# Designing a minibinder for a Burkholderiales DUF7684 family protein

Target sequence: MKTPDASTAAAATFYLHLRPEAPPPVLHVPRPFRCVLVLETNVGAFWQAAVSDWLVASGCLYALAVGPACSSWDDAIDMAVLERFDFGDIPEESLVMTTWHEHDTLGEVFEFAKLWAHHSTEPLVATLLLHIAADPREAQMLEAFAAA

Starting binder: ELDEEELEELLEELKEILAEQFEKIWAMKPHAPPNQPSPEEKIERMAEVIDENPEYYIERFERVLERIEEEEEEEEEE

Predicted complex (target, then binder):
């Protein structure tokens, strides 16, 4: 049985479509991972908080947000980490790196994710493309990520 | 049930506590990727969110206040 390692997991990419207000599923992405939040719409603050809590609990240590209101996802994820540690000290290995990309194309964000989105202490073993949208676009999204 | 003045005071205290915590997070990311928001940017963005949903954030604030009271009692006992 093969388990992901840093070199193999760098190629491992997962796609998940999540419609606004849908409950997030149990995530089976190897942890820890990076997440590119590909946003096509604004969402409600409570659902955003719930998804952010879910991402952090699922093992995300680097989140890159692109699309409408992407900076609000950066805030929501930091809040999720703070709440998880009861507003106390956060160990370096548990810190979630965050960026938001208001002015970048999707291809530029995917390139950044591949080249620069590294955690200071924890090797990220997978990439999740989390697509927040009304409809899925899995093949197109995965092709765009691969070409970047 | 809080009157308007009490609610406003709690919300301002919450914003101050959050600003402190965001500074701790920001300091932990000294080599962060580009466009990491500063604590000031985060508070500016969060103030509107908090003001739109005050009861939700007050509930979370109550938990933080309980923890702070516990820490103060421990320090006084030492």
């Amino acid at each position: 049985m093969k388990t992901p390692d840093a070199s193999t997991a760098a190629a491992a990419t997962f796609y998940l479509h999540l419609r606004p207000e849908a409950p997030p599923p149990v995530l089976h992405v190897p942890r820890p991972f990076r997440c590119v939040l590909v946003l096509e719409t604004n969402v409600g603050a409570f659902w955003q908080a719930a998804v952010s809590d879910w991402l952090v609990a699922s093992g995300c240590l680097y989140a890159l947000a692109v699309g409408p209101a992407c900076s609000s996802w950066d805030d929501a994820i930091d809040m999720a980490v703070l709440e998880r540690f009861d507003f106390g000290d956060i160990p370096e290995e548990s810190l979630v790196m965050t960026t938001w990309h208001e002015h970048d194309t999707l291809g530029e964000v995917f390139e950044f994710a591949k080249l620069w989105a590294h955690h200071s202490t924890e090797p990220l073993v997978a990439t999740l493309l989390l697509h927040i949208a009304a409809d899925p676009r899995e093949a197109q999204m995965l092709e765009a990520f691969a070409a970047a | 049930e809080l009157d308007e003045e009490e609610l406003e005071e709690l919300l301002e205290e919450l914003k101050e506590i959050l600003a402190e915590q965001f500074e701790k997070i920001w300091a932990m990311k000294p080599h962060a990727p580009p466009n990491q928001p500063s604590p000031e940017e985060k508070i500016e963005r969060m103030a509107e969110v908090i003001d739109e949903n005050p009861e939700y954030y007050i509930e979370r604030f109550e938990r933080v206040l309980e923890r702070i009271e516990e820490e103060e009692e421990e320090e006084e006992e030492e």

None of these binders has been made or tested; all structures and binding effects are predictions.

## Trial 1: Pro37Phe, Met46Arg

The binder takes phenylalanine in place of loop residue Pro37, which touches target Asp74 and Trp100, and arginine in place of helix 2's Met46, which lies against target Asp75 and Met79. Modeling suggests that affinity stays about the same, so the starting design remains the baseline. Phe37 trades Asp74 for target Ser71, while Arg46 keeps both partners and adds a hydrogen bond to the Asp75 backbone, without evident benefit.

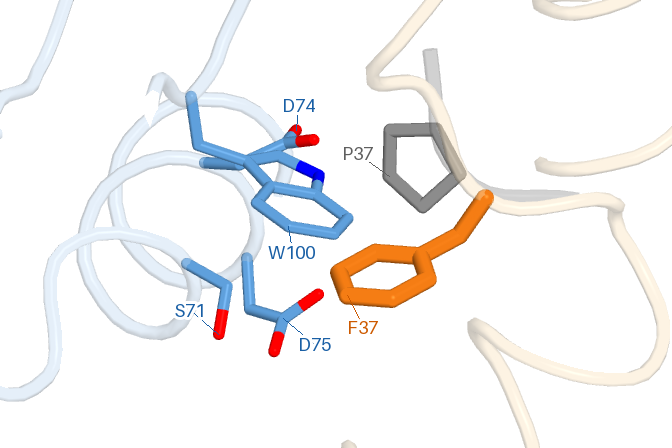
Phenylalanine in place of Pro37 near target Ser71 and Trp100, with the old side chain gray, the new orange and target residues blue. The close-ups each come from a single predicted structure, whose polar contacts are dashed; the discussion ignores those that don't recur across predictions.

## Trial 2: Met28Ser, Asn35Asp, Arg67Asp

Serine replaces helix 1's Met28, which touches target Leu95. Aspartates replace loop residue Asn35, hydrogen-bonded to target Trp100, and helix 3's Arg67, salt-bridged to target Asp86. According to the structural model, binding decreases. Ser28 only grazes Leu95, Asp35 shifts to target His103, and Asp67 loses contact. Adding negative charge against an acidic surface may contribute.

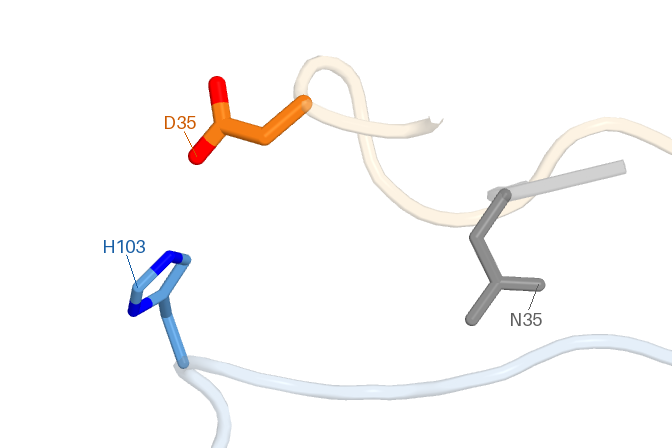
Aspartate in place of Asn35 near target His103, with the old binder overlaid on the new pose.

## Trial 3: Ile17Arg, Asn53Tyr

Arginine goes in place of helix 1's Ile17, which has no stable partner, and tyrosine in place of loop residue Asn53, which touches target Phe46. Predicted binding rises sharply, and this becomes the baseline. Arg17 reaches target Phe87, and Tyr53 covers target Ala45 as well as Phe46. Both plausibly bury more nonpolar surface, though their contributions cannot be separated.

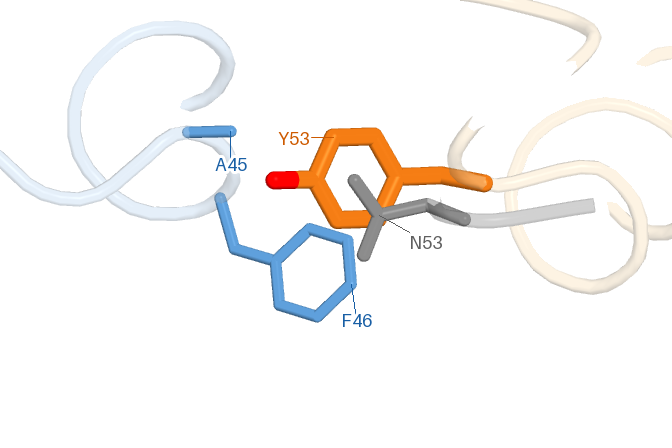
Tyrosine in place of Asn53 beside target Ala45 and Phe46.

## Trial 4: Lys42Arg, Met46Leu

In helix 2, arginine replaces Lys42, which pairs with target Asp74, Asp75 and Asp78, and leucine replaces Met46, over target Asp75 and Met79. The changes seem to hurt predicted binding. Arg42 touches target Trp100 but keeps only the Asp75 salt bridge, and Leu46 hardly reaches either partner. Either loss could explain the decline.

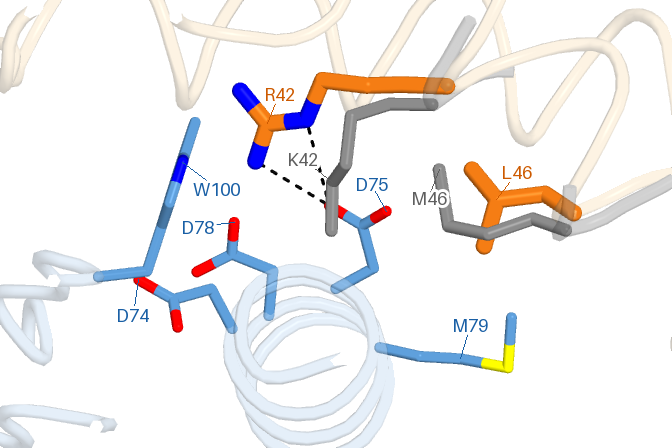
Arginine and leucine in place of Lys42 and Met46 near target Asp74, Asp75, Asp78 and Met79, with the old binder overlaid.

## Trial 5: Lys42Arg, Ile50Ser

Arginine again replaces Lys42 at the three target aspartates, now with serine in place of helix 2's Ile50, which touches target Met79. The complex is predicted to form much less readily. Arg42 bridges Asp75 and Asp78 and hydrogen-bonds to the Asp74 backbone, while Ser50 loses contact. Uncovering hydrophobic Met79 may add to any cost of arginine.

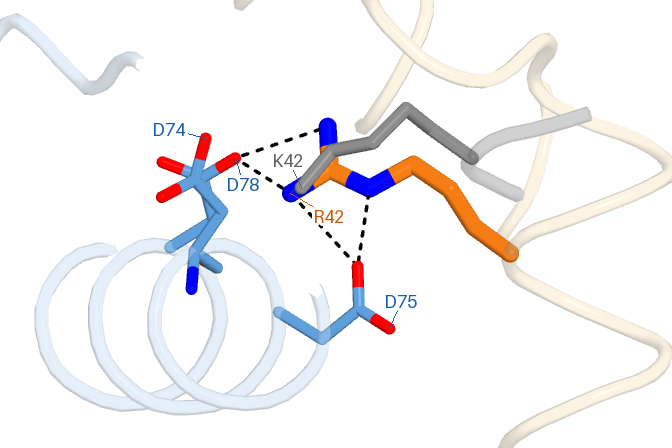
Arginine in place of Lys42 among target Asp74, Asp75 and Asp78.

## Trial 6: Tyr53Glu, Ile68Lys

Glutamate replaces Tyr53, which covers target Ala45 and Phe46, and lysine replaces helix 3's Ile68, which grazes target Asp86. Modeling suggests a large loss of affinity. Glu53 keeps only Phe46, Lys68 finds no partner, and binder Arg60 loses its salt bridge to target Asp53. A carboxylate probably suits this nonpolar patch less than a ring does.

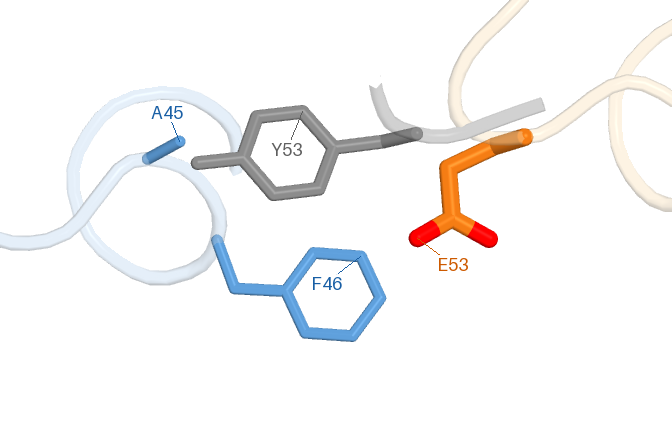
Glutamate in place of Tyr53 beside target Ala45 and Phe46.

## Trial 7: Pro33Asp, Asn35Asp, Arg67Asn

Aspartates replace loop residues Pro33, against target Thr99, and Asn35, now only brushing target Trp100. Asparagine replaces Arg67, the partner of target Asp86. According to the model, binding weakens. Asp33 loses contact, Asp35 remains marginal, and Asn67 forfeits the salt bridge. Charge may again matter, since target Glu102 and Asp104 lie near this loop.

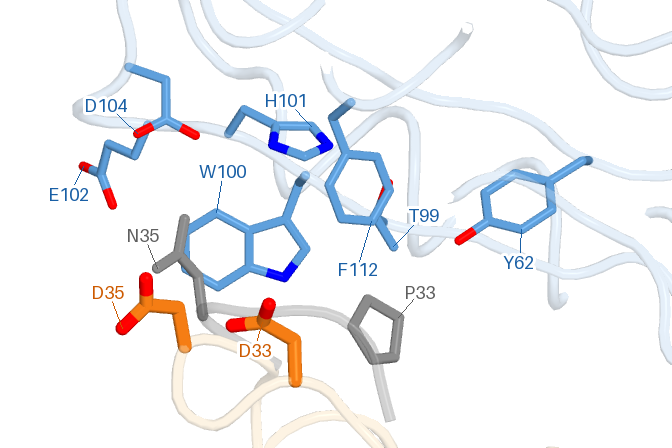
Aspartates in place of Pro33 and Asn35 near target Thr99, Trp100, Glu102 and Asp104.

## Trial 8: Phe22Met, Val64Leu

Methionine goes in place of helix 1's Phe22, against target Asp78, and leucine in place of helix 3's Val64, against target Asp86. Predicted binding goes down. Both keep their partners, and Met22 adds target Leu82. Elsewhere, binder Leu18 leaves target Met79 and binder Phe61 leaves target Phe87, hinting at disturbed packing between the helices.

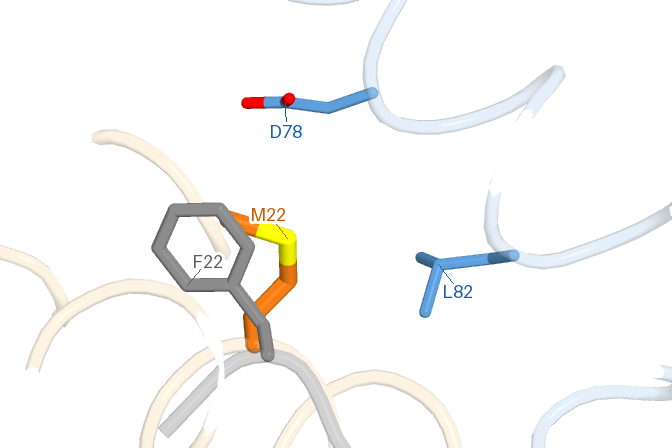
Methionine in place of Phe22 beside target Asp78 and Leu82.

## Trial 9: Met46Trp, Tyr56Val

Tryptophan replaces Met46, over target Asp75 and Met79, and valine replaces helix 3's Tyr56, on target Phe46 and Ala49. The pair seems to hurt predicted binding badly. Trp46 adds target Ala76, and Val56 trades Ala49 for target Ala45. Binder Arg17 leaves target Phe87 and binder Ile50 leaves Met79, perhaps because the bulky indole displaces its neighbors.

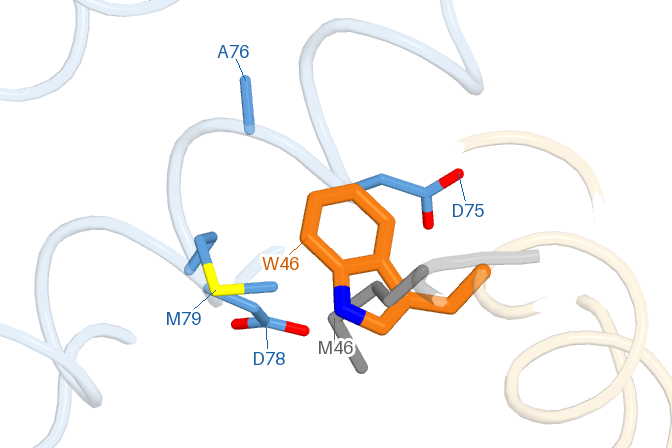
Tryptophan in place of Met46 near target Asp75, Ala76 and Met79.

## Trial 10: Met28Leu, Arg67Gln

Leucine replaces Met28, against target Leu95, and glutamine replaces Arg67, paired with target Asp86. The modeled complex forms far less readily. Leu28 only skims Leu95, and Gln67 loses contact. As in trials 2 and 7, the Asp86 salt bridge disappears, suggesting that it matters, though it is never removed alone.

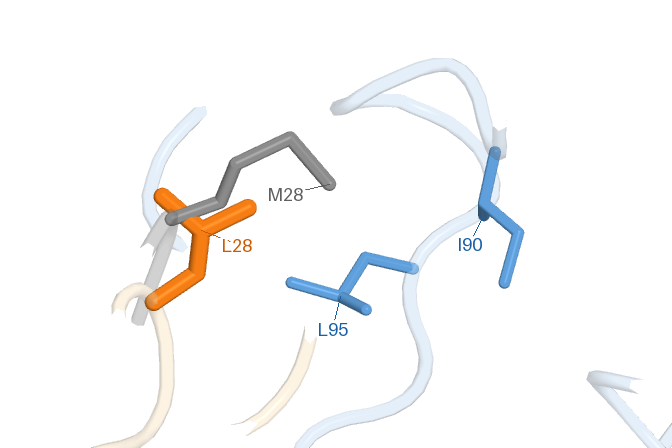
Leucine in place of Met28 near target Ile90 and Leu95.

## Trial 11: Leu18Met, Arg45Lys, Tyr56Ser

Methionine replaces helix 1's Leu18, between target Met79 and Phe87. Lysine replaces helix 2's Arg45, salt-bridged to target Asp75, and serine replaces Tyr56, on target Phe46 and Ala49. Modeling suggests that affinity falls steeply. Met18 keeps only Phe87, Ser56 loses both partners, and Lys45 loses the salt bridge. Positive charge alone apparently cannot stand in for arginine's reach.

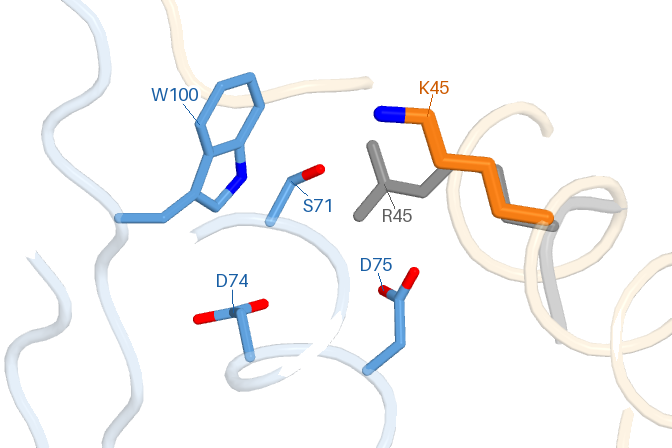
Lysine in place of Arg45 near target Ser71, Asp75 and Trp100.

## Trial 12: Gln21Ala, Pro34Ile, Tyr56Leu

Alanine replaces helix 1's Gln21, against target Phe87 and Gly88. Isoleucine replaces loop residue Pro34, against target Phe112, and leucine replaces Tyr56, on target Phe46 and Ala49. According to the model, binding increases, and all three changes enter the baseline. Ala21 keeps Phe87, Leu56 keeps Phe46, and Ile34 has no stable partner. Binder Arg67 gains a hydrogen bond to the backbone of target Glu83, but the contacts do not clearly explain the improvement.

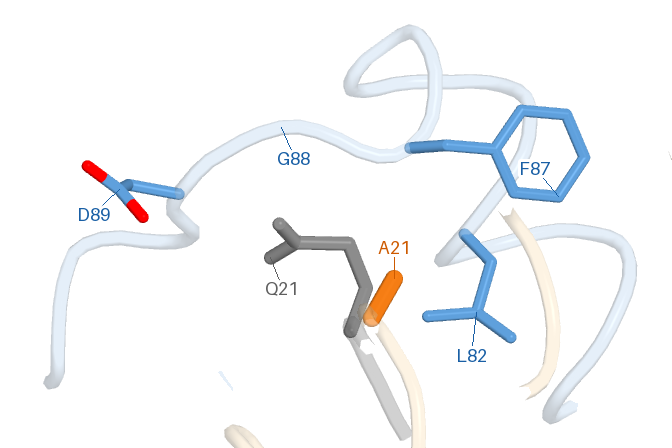
Alanine in place of Gln21 beside target Phe87 and Gly88.

## Trial 13: Lys29His, Pro30Phe, Met46Arg

Histidine and phenylalanine replace loop residues Lys29 and Pro30, which both touch target Met97; Lys29 also pairs with target Asp78. Arginine replaces Met46, over target Asp75 and Met79. Predicted binding drops sharply. His29 loses the salt bridge, and Phe30 moves to target His119 and Ser120. Arg46 bridges target Asp74, Asp75 and Asp78, while binder Lys42 loses Asp75. Arg46 appears tolerated in trial 1, so the loop changes are the likelier cause.

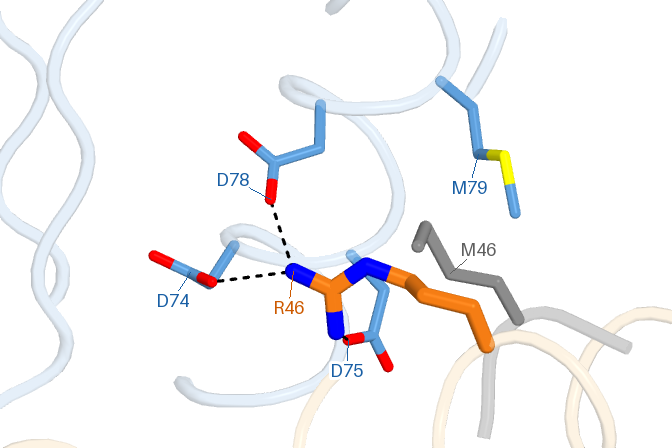
Arginine in place of Met46 near target Asp74, Asp75, Asp78 and Met79.

## Trial 14: Ile25Met, Gln36Ser

Methionine goes in place of helix 1's Ile25, against target Ile90 and Leu95, and serine in place of loop residue Gln36, against target Trp100. The changes seem not to matter for predicted binding, and the baseline stands. Met25 keeps Ile90 and trades Leu95 for target Asp78 and Leu82, while Ser36 hardly reaches Trp100. A gain and a loss may cancel.

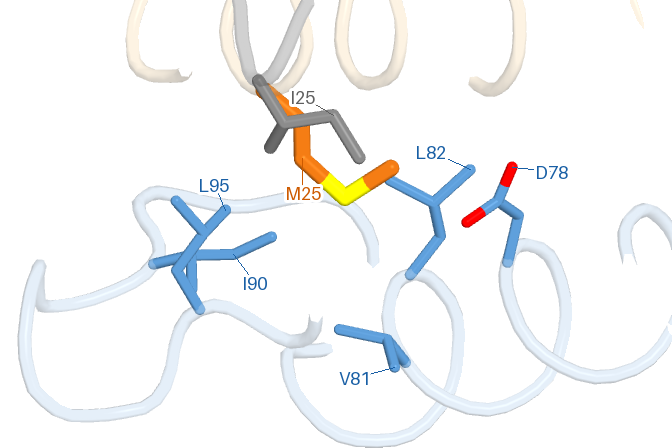
Methionine in place of Ile25 among target Asp78, Leu82, Ile90 and Leu95.

## Trial 15: Phe22Ala, Gln36Ile, Lys42His

Alanine replaces Phe22, on target Asp78 and Leu82, and isoleucine replaces Gln36, on target Trp100. Histidine replaces Lys42, which also touches Trp100 and bridges the three target aspartates. The complex is expected to form much less readily. Ala22 only grazes Leu82, and Ile36 loses contact. His42 hydrogen-bonds to Asp75 and Asp78, but a largely neutral ring is probably a poor substitute for lysine's charge.

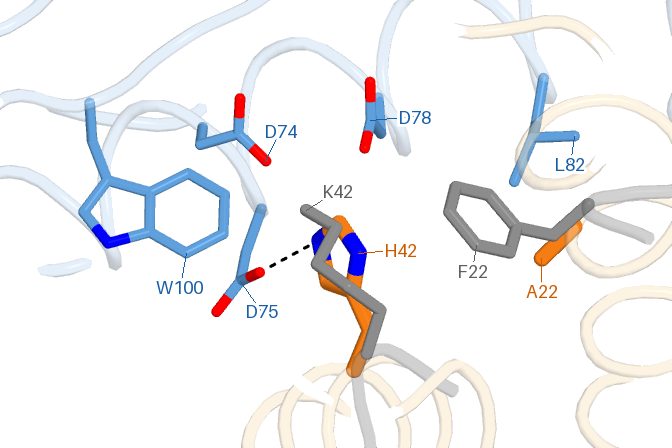
Histidine and alanine in place of Lys42 and Phe22 near target Asp74, Asp75, Asp78 and Leu82.

## Trial 16: Ile25Met, Pro37Ile

Methionine again replaces Ile25, against target Ile90 and Leu95, now with isoleucine in place of Pro37, against target Trp100. Modeling suggests that the binder gains affinity, making this the baseline. Met25 sits as in trial 14, and Ile37 keeps Trp100. Binder Ile34 now reaches target Phe112, and binder Asn35 hydrogen-bonds to the Trp100 backbone. The loop may be better seated, though keeping Gln36 could also explain the difference from trial 14.

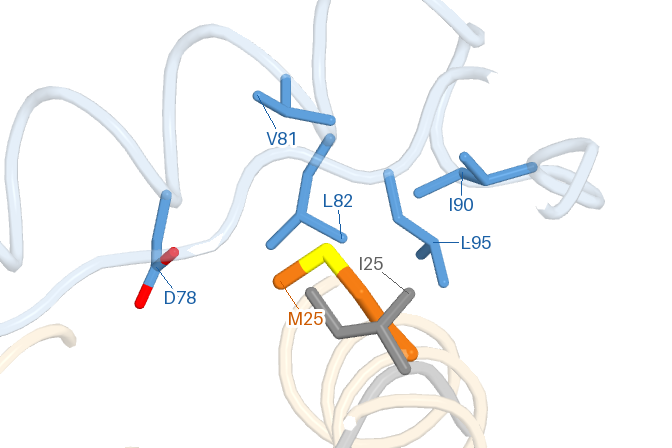
Methionine in place of Ile25 near target Asp78, Val81, Leu82 and Ile90.

## Trial 17: Ile34Val, Arg45His, Met46Ala

Valine replaces Ile34, which touches target Thr99, His101 and Phe112. Histidine replaces Arg45, paired with target Asp75, and alanine replaces Met46, over Asp75 and target Met79. According to the model, binding decreases greatly. Val34 keeps all its partners, but His45 offers only a hydrogen bond and Ala46 scarcely reaches Met79, so the helix 2 changes probably bear the cost.

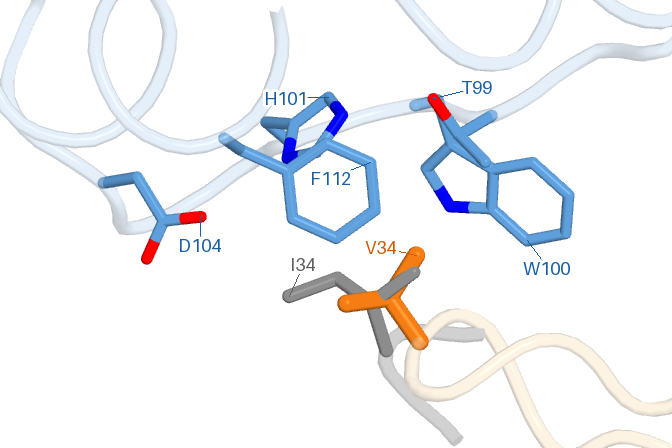
Valine in place of Ile34 beside target Thr99, His101 and Phe112.

## The final design

The best design comes from trial 16 and is predicted to bind far better than the start, with a confidently modeled interface. It carries Arg17, Ala21, Met25, Ile34, Ile37, Tyr53 and Leu56.

Final binder: ELDEEELEELLEELKERLAEAFEKMWAMKPHAPINQISPEEKIERMAEVIDEYPELYIERFERVLERIEEEEEEEEEE

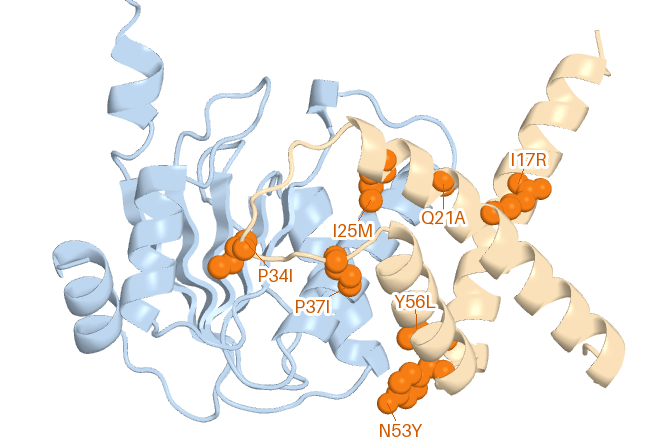
The final complex, with the target pale blue, the binder pale orange and side chains that differ from the start as orange spheres.

## What this target wants

The predictions favor positive side chains facing the target's aspartates: binder Lys42 at Asp74, Asp75 and Asp78, Lys29 at Asp78, Arg45 at Asp75, and Arg67 at Asp86. Binder Arg60 also bridges target Asp53 and Glu83.

They also favor nonpolar cover for target Met79, Leu82, Phe87, Ile90 and Leu95, supplied by binder Leu18, Ala21, Phe22, Met25, Met28, Met46 and Ile50, with Arg17 also lying against Phe87. Binder Tyr53 and Leu56 suit the patch around target Ala45 and Phe46, while binder Ile34, Asn35 and Ile37 seat the loop around target Trp100.

The models argue against acidic residues at binder positions 33, 35, 53 and 67, against shrinking positions 22, 46 or 50, and against assuming that lysine and arginine are interchangeable. Every trial combines changes, so these preferences are inferences, firmest where they recur, as at Lys42 and Arg67.